A single tryptophan stood among the residues of the binding site on FanE, a chaperone protein from Photobacterium. Nearby ran a strand in which leucines alternated with small or charged residues, and the starting design, a 72-residue minibinder, lay alongside it.

Target sequence, possibly one domain of the protein: MEFKHILKIGLFILFYSNSALAALQLNATRYIVNEGDKSIEIKIENIADKTYAAQIWIENEDEKDKKVNFIPMPNFFKFNKGETQIVRILNTQKSPSIKNESLYWLNLQEIPPVDKSKKSRITLALKTRVKLIYRPKTLLDKRANAEKLLTIFKSNESIKITNPTPFYLAVVSVKLNGKEVKLNNDMKQQLGVFPPKSSVFIKNNDVTSISKFEFDAINDYGTVSHFQGKLGY

Starting binder sequence: DDDASKTTKTFIIRLKIGDKEIEIKITLINIDDYPIEVTITVPVPGYGEATVTVPITPGQEEVEVEIPLTEE

In silico complex, binder last:
Amino acid sequence: MEFKHILKIGLFILFYSNSALAALQLNATRYIVNEGDKSIEIKIENIADKTYAAQIWIENEDEKDKKVNFIPMPNFFKFNKGETQIVRILNTQKSPSIKNESLYWLNLQEIPPVDKSKKSRITLALKTRVKLIYRPKTLLDKRANAEKLLTIFKSNESIKITNPTPFYLAVVSVKLNGKEVKLNNDMKQQLGVFPPKSSVFIKNNDVTSISKFEFDAINDYGTVSHFQGKLGY
Amino acid sequence: DDDASKTTKTFIIRLKIGDKEIEIKITLINIDDYPIEVTITVPVPGYGEATVTVPITPGQEEVEVEIPLTEE
């Protein structure tokens, strides 16, 4: 970025600053549907100073999959400032996974009020996308601290982190031998949505051997916890 | 930082509209490592309104978007 050039040209450029808070707030950063649950409830608060509408829909992880697995009710509503809407997510899966968790995306679209002057202001509308995770019943008592099973492997030119668990995990930082590893955006996305029985590869030229593998991960409650993983071959 | 394991994130979108630059600072609550889209509608003198959708991916703290004014 050329800030010096912008500052020179800035004598002729108007600069505006605006601040905004999200208008609608979910009560969690992820939602878990356990096998046996016919539905779950989510809560959405209008934290804006005016009436908003909202639209909710749920997408499958694979965009090509057109099955309807979950239905939000209501999927569209309006509510006044300070009000909370309860939305029920109905489980309509026909062939739910038996072995592993499956991932879906809950989308919340803000719909700001219509301004009849229609030429006055900057309008913002956020779409928020959070995880909706289906958990088979055989996994219910095995989720806690499953992150500790993550295993790191070092080969000559690459580092591999394997999730051997049937769970989706969300790793947000990695330390090797006490030193934080720099993660690019692609690696952050893969580690943040870390599928069951899968691996993520990290290029790292600076580490010759790994004696300690540590990481931070987000649990079912949206809390970041610290773990020490396993060393593999 | 504290027990805020709360997912408050501040995000900056810079819109360039001709010779003007608009900075929009957005604070997001309960957003963890997820993609977000921001739809922005701005008045553009001589052109009416422009609408832009800005994807925000994990790890981005600032995004710059140019809105073209030159037609013809």

All structures and effects described here were predicted by computation, and no binding was measured.

The binder's second strand paired, backbone to backbone, with the target between L14 and A22, and its third strand did so between T123 and K127. Binder residues I22, I24, I26, V38, I40 and V42 covered the target's I122, L124 and L126. Each variant was compared with the template, the best design up to that point.

## Positions 33 and 34

Swapping D to T at position 33 and Y to V at position 34 gave a predicted loss. The aspartate had rested against the target's I218, and the tyrosine against T29, R129 and V130. The variant could not be placed reliably. Valine may have been too short to replace the ring, though the two swaps were not separated.

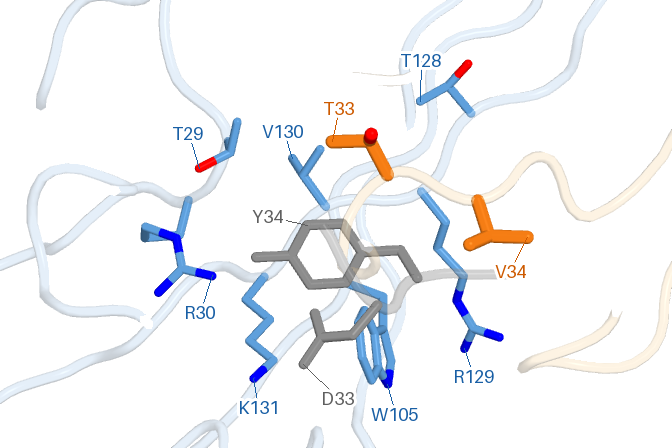
Y to V at 34 and D to T at 33 near target T29, R129 and V130, with old side chains gray, new ones orange and target residues blue. Each close-up shows one of several predicted models, with close polar atoms joined by dashes; a bond that most other predictions lack is treated as absent in the text.

## Positions 33, 34 and 39

With D to N at position 33, Y to W at position 34 and T to V at position 39, the modelled interaction held level. Neither loop residue kept a stable contact, and the backbone at 39 paired with the target's N18 and A20 instead of A125. The binder had docked differently, so this said little about tryptophan in the original site. The template stayed.

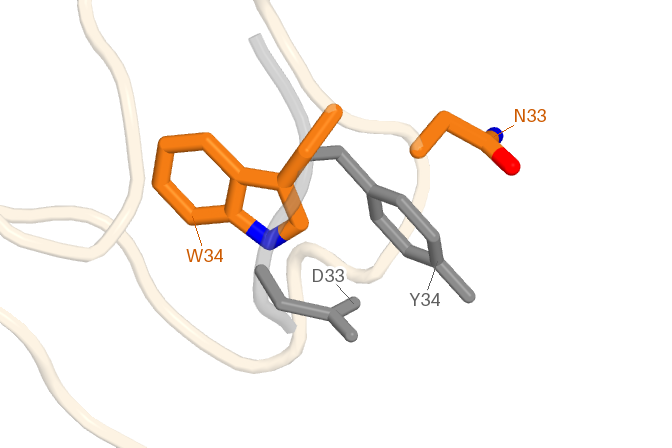
Y to W at 34 and D to N at 33, superposed, with no target residue near enough to draw.

## Positions 5 and 30

S to T at position 5 and N to F at position 30 produced a large predicted loss. The serine had only grazed the target's T223, whereas the asparagine had hydrogen-bonded to the backbone of L26 and lain against T29. Phenylalanine cannot make that bond, which may explain why no dependable pose emerged.

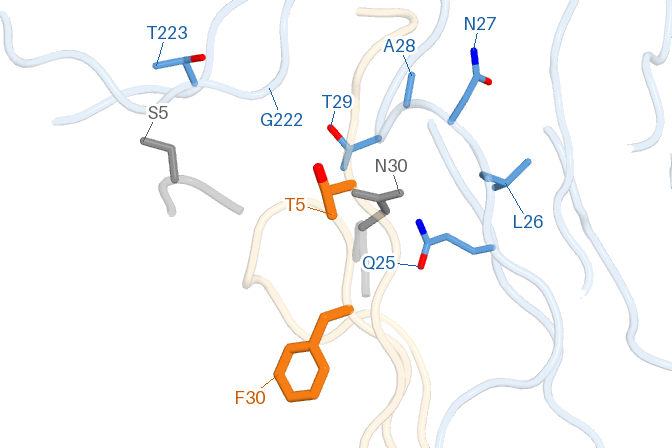
N to F at 30 and S to T at 5, overlaid on the earlier pose near target L26, T29 and T223.

## Positions 33 and 43

The modelled interaction became stronger with D to H at position 33 and P to V at position 43. Histidine left the target's I218 for L26, T29 and T128. Proline had merely skirted the target, but valine lay against R121 and hydrogen-bonded to its backbone. Proline lacks an amide hydrogen, so its removal plausibly let the strand pairing extend.

As the pose shifted, binder D32 formed a salt bridge with target R30 and binder P45 met K119 and S120, while binder Y34 left T29 and R129. This variant became the template.

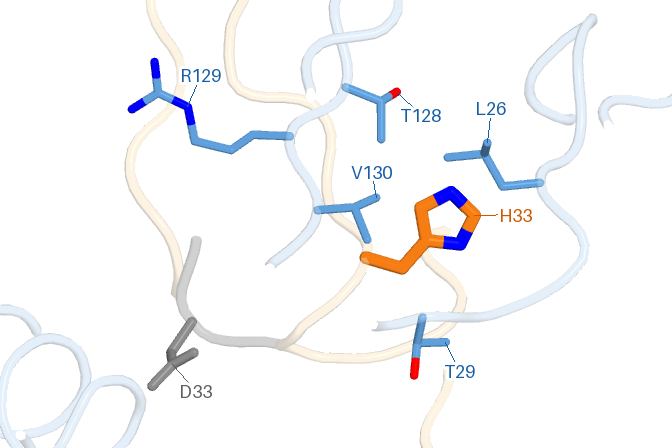
D to H at 33, superposed, beside target L26, T29 and T128.

## Positions 39 and 43

T to E at position 39 and V to T at position 43 made the modelled interaction much weaker. Glutamate formed a salt bridge with the target's K127, but the backbone partner of 39 moved from A125 to K127, and that of 43 from R121 to T123. The strand had slipped by two residues, and the charge pair evidently did not compensate.

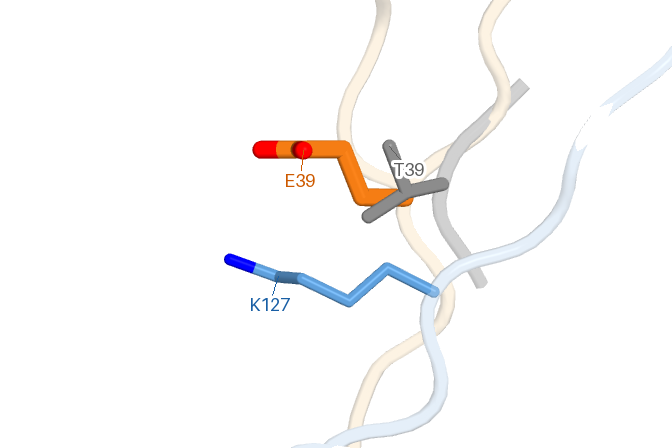
T to E at 39, superposed, beside target K127.

## Positions 23, 37 and 43

No appreciable change was predicted for E to A at position 23, E to D at position 37 and V to A at position 43. Residue 23 lost its hydrogen bonds to the target's S17 and N18, while salt bridges appeared from binder D37 to K127 and binder E49 to R121. Alanine at 43 kept valine's contacts with R121. Gains and losses may have cancelled, and the template was retained.

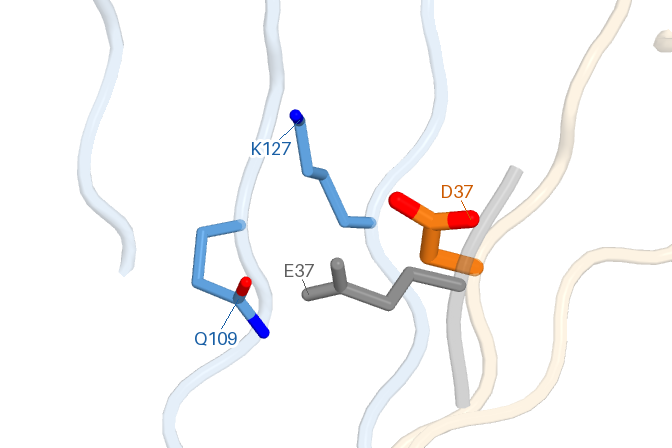
E to D at 37, with target Q109 and K127.

## Positions 44 and 57

A predicted gain followed V to A at position 44 and T to D at position 57. Residue 44 still only brushed the target's K119 and S120, and residue 57 now brushed N185 as well as Q189. Such faint contacts did not explain the result. Both swaps entered the template.

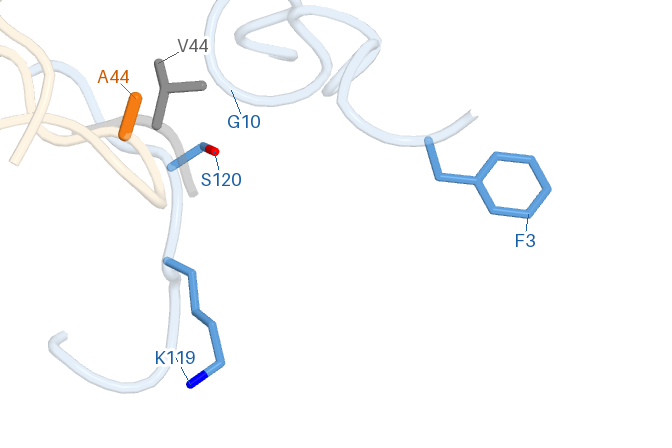
V to A at 44, near target K119 and S120.

## Positions 38, 45 and 69

Combining V to W at position 38, P to G at position 45 and L to W at position 69 caused a large predicted loss. The valine had sat on the target's L126 and the proline on K119 and S120, with the leucine scarcely reaching L11. No reliable pose remained. Crowding at 38 or a more flexible loop at 45 could have been responsible.

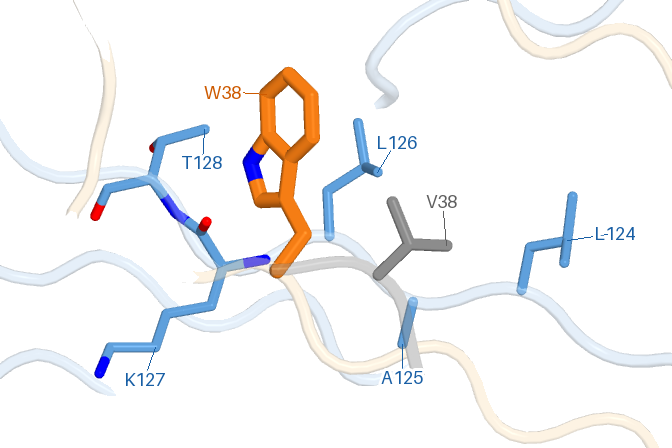
V to W at 38, overlaid on the earlier pose beside target L124, L126 and T128.

## Positions 20, 32 and 39

K to M at position 20, D to N at position 32 and T to F at position 39 weakened the modelled interaction. Phenylalanine kept the backbone bond to the target's A125 and added packing on Q109 and K127. However, the neutral asparagine lost the salt bridge to target R30, residue 20 loosened from L11, and binder L15 left I122 as the pose shifted. These losses apparently outweighed the added surface.

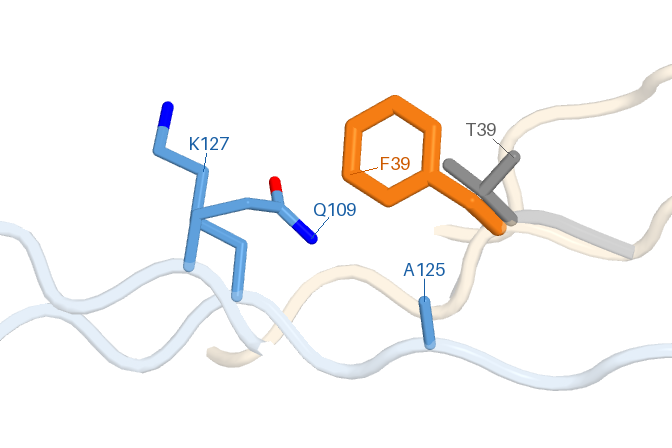
T to F at 39, with target Q109, A125 and K127.

## Positions 3 and 40

For D to Q at position 3 and I to L at position 40, the prediction was a loss. Glutamine came marginally within reach of the target's Y221 and T223. Leucine lay on L124 as isoleucine had, now joined by binder V38. The contacts offered no clear cause, although leucine generally favors strands less than isoleucine does.

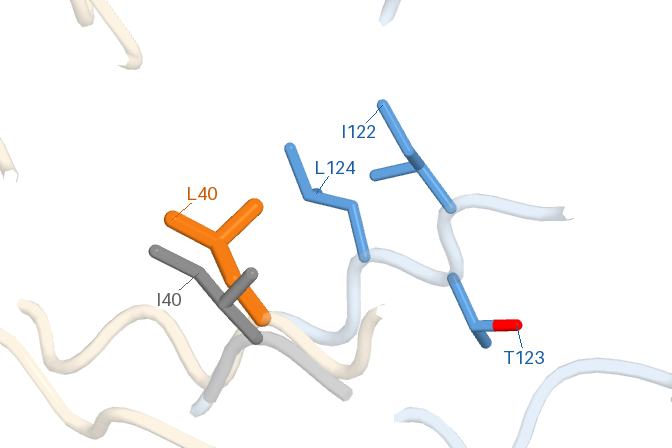
I to L at 40, beside target I122, T123 and L124.

## Positions 15 and 47

The modelled interaction grew weaker with L to P at position 15 and Y to W at position 47. Tryptophan found a new contact with the target's L7, but proline gave up leucine's hold on I122. It may also have disturbed the binder's first strand, where it removed a backbone hydrogen-bond donor.

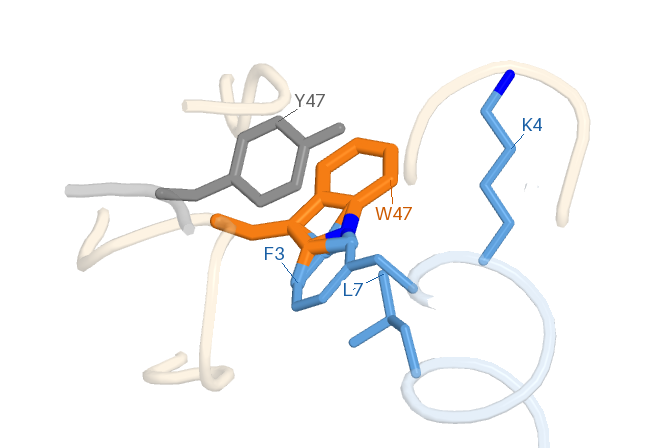
Y to W at 47, superposed, near target F3, K4 and L7.

## Positions 24 and 57

I to M at position 24 and D to G at position 57 left the modelled interaction about where it was. Methionine, also hydrophobic, took over the contact with the target's L124. Glycine dropped the faint contacts with N185 and Q189, and a shift brought binder I31 onto T128. Neither original side chain seemed indispensable, but the template stood.

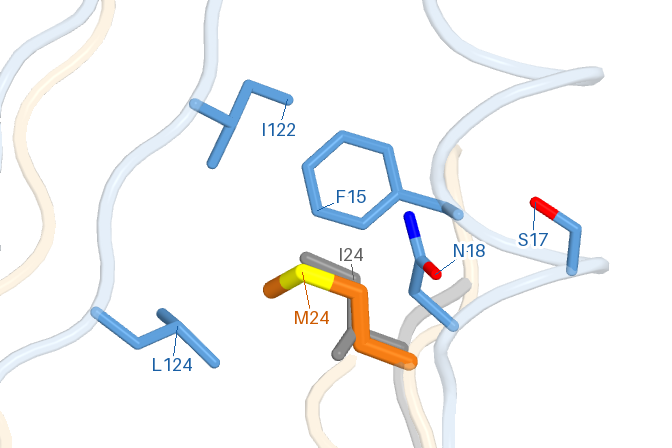
I to M at 24, with target F15, I122 and L124.

## Positions 5, 25 and 33

Together, S to E at position 5, K to P at position 25 and H to F at position 33 were predicted to be roughly neutral. Residue 5 stayed clear of the target, and residue 33 lost what had become a slight touch on T128. Proline removed the backbone bonds to the target's N18 and A20, and the contacts did not reveal why this was tolerated. The swaps were not kept.

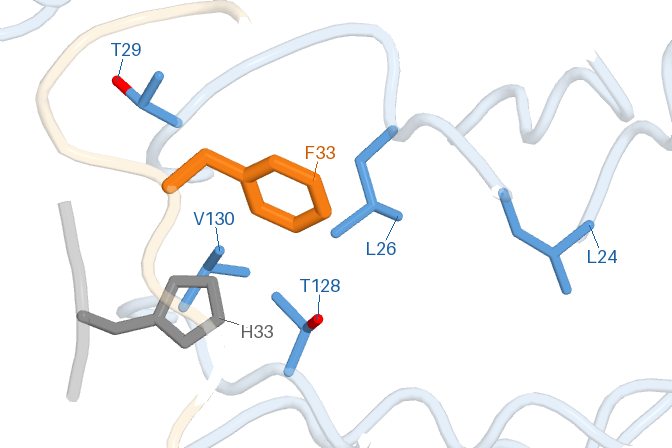
H to F at 33, superposed, near target L26, T29 and T128.

## Positions 41 and 59

A predicted loss came with T to Q at position 41 and G to Y at position 59. The backbone bond from 41 to the target's T123 survived, and tyrosine reached K188 and Q189 in a shifted pose. Any cost may have lain within the binder, since threonine suits strands and glycine permits unusual loop angles.

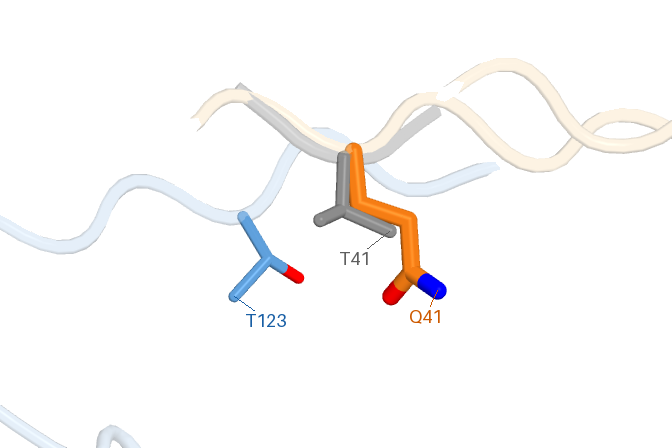
T to Q at 41, beside target T123.

## Positions 15 and 17

L to G at position 15 and I to E at position 17 sharply weakened the modelled interaction. The original side chains had packed against the target's I122 and L11, respectively, and both contacts vanished as the pose shifted. Glycine offers no side chain and glutamate is costly to bury, so the first strand probably needed its hydrophobic surface.

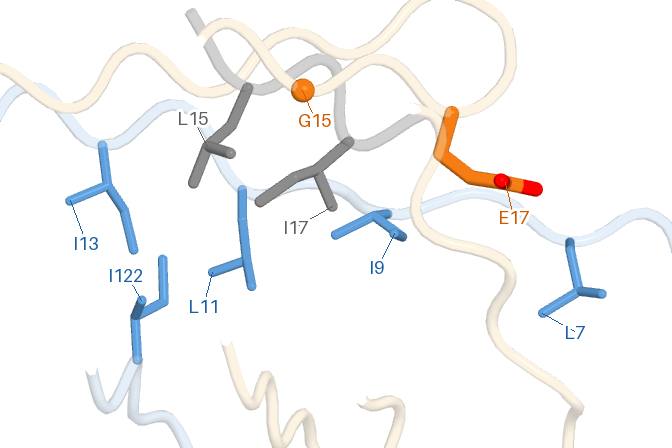
I to E at 17 and L to G at 15, near target L11, I13 and I122.

## Positions 40 and 43

Pairing I to L at position 40 with V to S at position 43 led to a predicted loss. Leucine again lay on the target's L124. Serine kept the backbone bond to R121 but traded packing for another hydrogen bond, and binder E49 formed a salt bridge there. Leucine at 40 had now featured in two losses, which cast suspicion on it without isolating it.

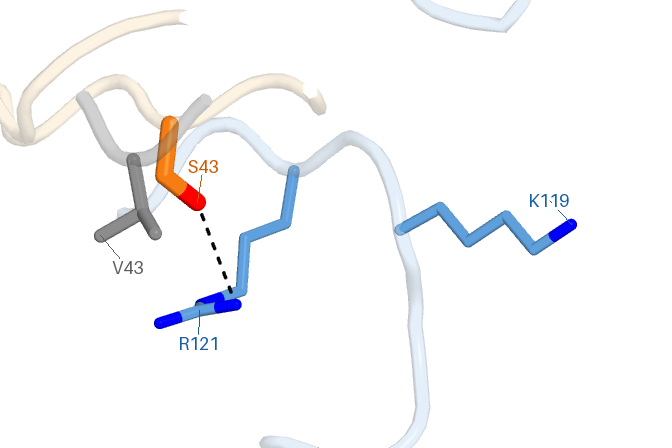
V to S at 43, with target K119 and R121.

## Positions 38 and 57

The modelled interaction was far weaker after V to D at position 38 and D to L at position 57. Residue 38 left the target's L126 and hydrogen-bonded to T128, while residue 57 lost its faint contacts. The strand slid, moving binder E37 from K127 to R129 and parting binder T39 from A125. A charge facing leucine was the likelier cause, since removing the aspartate at 57 had been tolerated earlier.

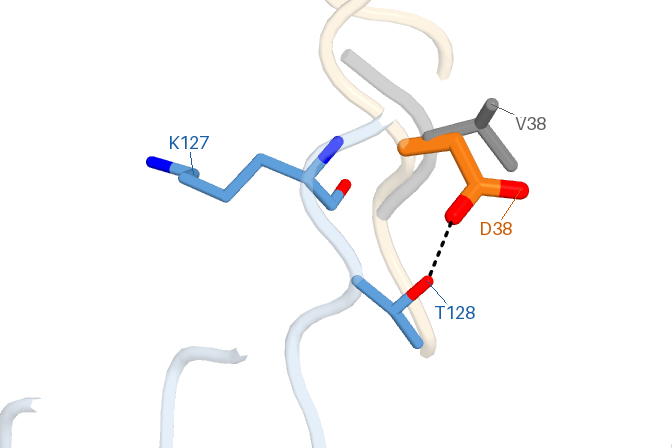
V to D at 38, superposed, beside target K127 and T128.

## Positions 4, 22 and 35

A to I at position 4, I to V at position 22 and P to E at position 35 yielded a predicted gain. Isoleucine reached the target's N27, A28 and T29, where alanine had made no lasting contact, and residue 22 remained peripheral. Proline had only grazed R129, whereas glutamate made a backbone bond and a salt bridge with it and lay against W105.

In the shifted pose, binder Y34 packed on target L26 and hydrogen-bonded to the backbone of A28. Replacing a proline again appeared to extend the strand pairing, although no swap could be credited alone. All three were kept.

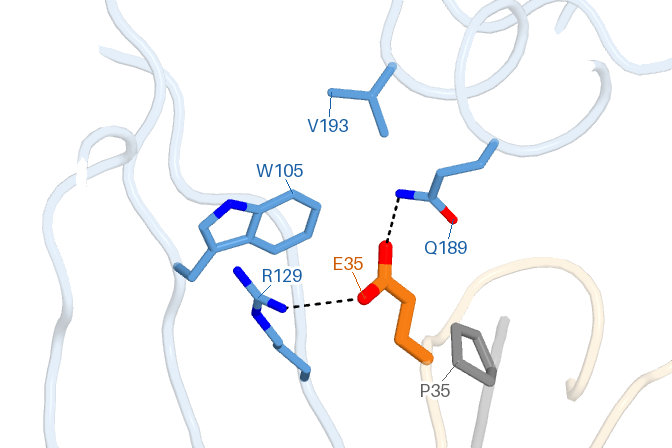
P to E at 35, superposed, with target W105 and R129.

## What the predictions favor

That last variant was the best overall, with a confidently modelled interface and a large predicted gain over the start.

Final binder sequence: DDDISKTTKTFIIRLKIGDKEVEIKITLINIDHYEIEVTITVVAPGYGEATVTVPIDPGQEEVEVEIPLTEE

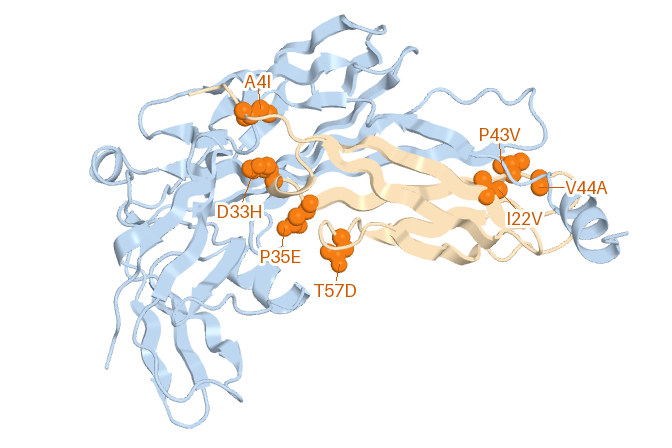
The final complex, with the target pale blue, the binder pale orange and side chains changed from the start as orange spheres.

The predictions favored a binder strand paired in register with the target from R121 to R129, through binder positions 43, 41, 39, 37 and 35. Both ends were best left free of proline, with valine or alanine at 43 and glutamate at 35 to meet R129 and W105. Binder positions 25 and 27 paired with the target's N18 to A22, though the bonds from 25 seemed dispensable.

The target's I122, L124 and L126 called for medium-sized hydrophobic side chains: leucine at binder position 15, isoleucine at 17 and 40, isoleucine or methionine at 24, and valine at 38. Around target L26 to T29, the preferred design placed isoleucine at 4, asparagine at 30, histidine at 33 and tyrosine at 34.

With the caution that swaps were always tested in groups, the predictions argued against charge at 17 or 38, great bulk at 38, glycine or proline at 15, phenylalanine at 30 and leucine at 40. Extra polar or aromatic contacts did not rescue variants that lost their strand register or hydrophobic packing.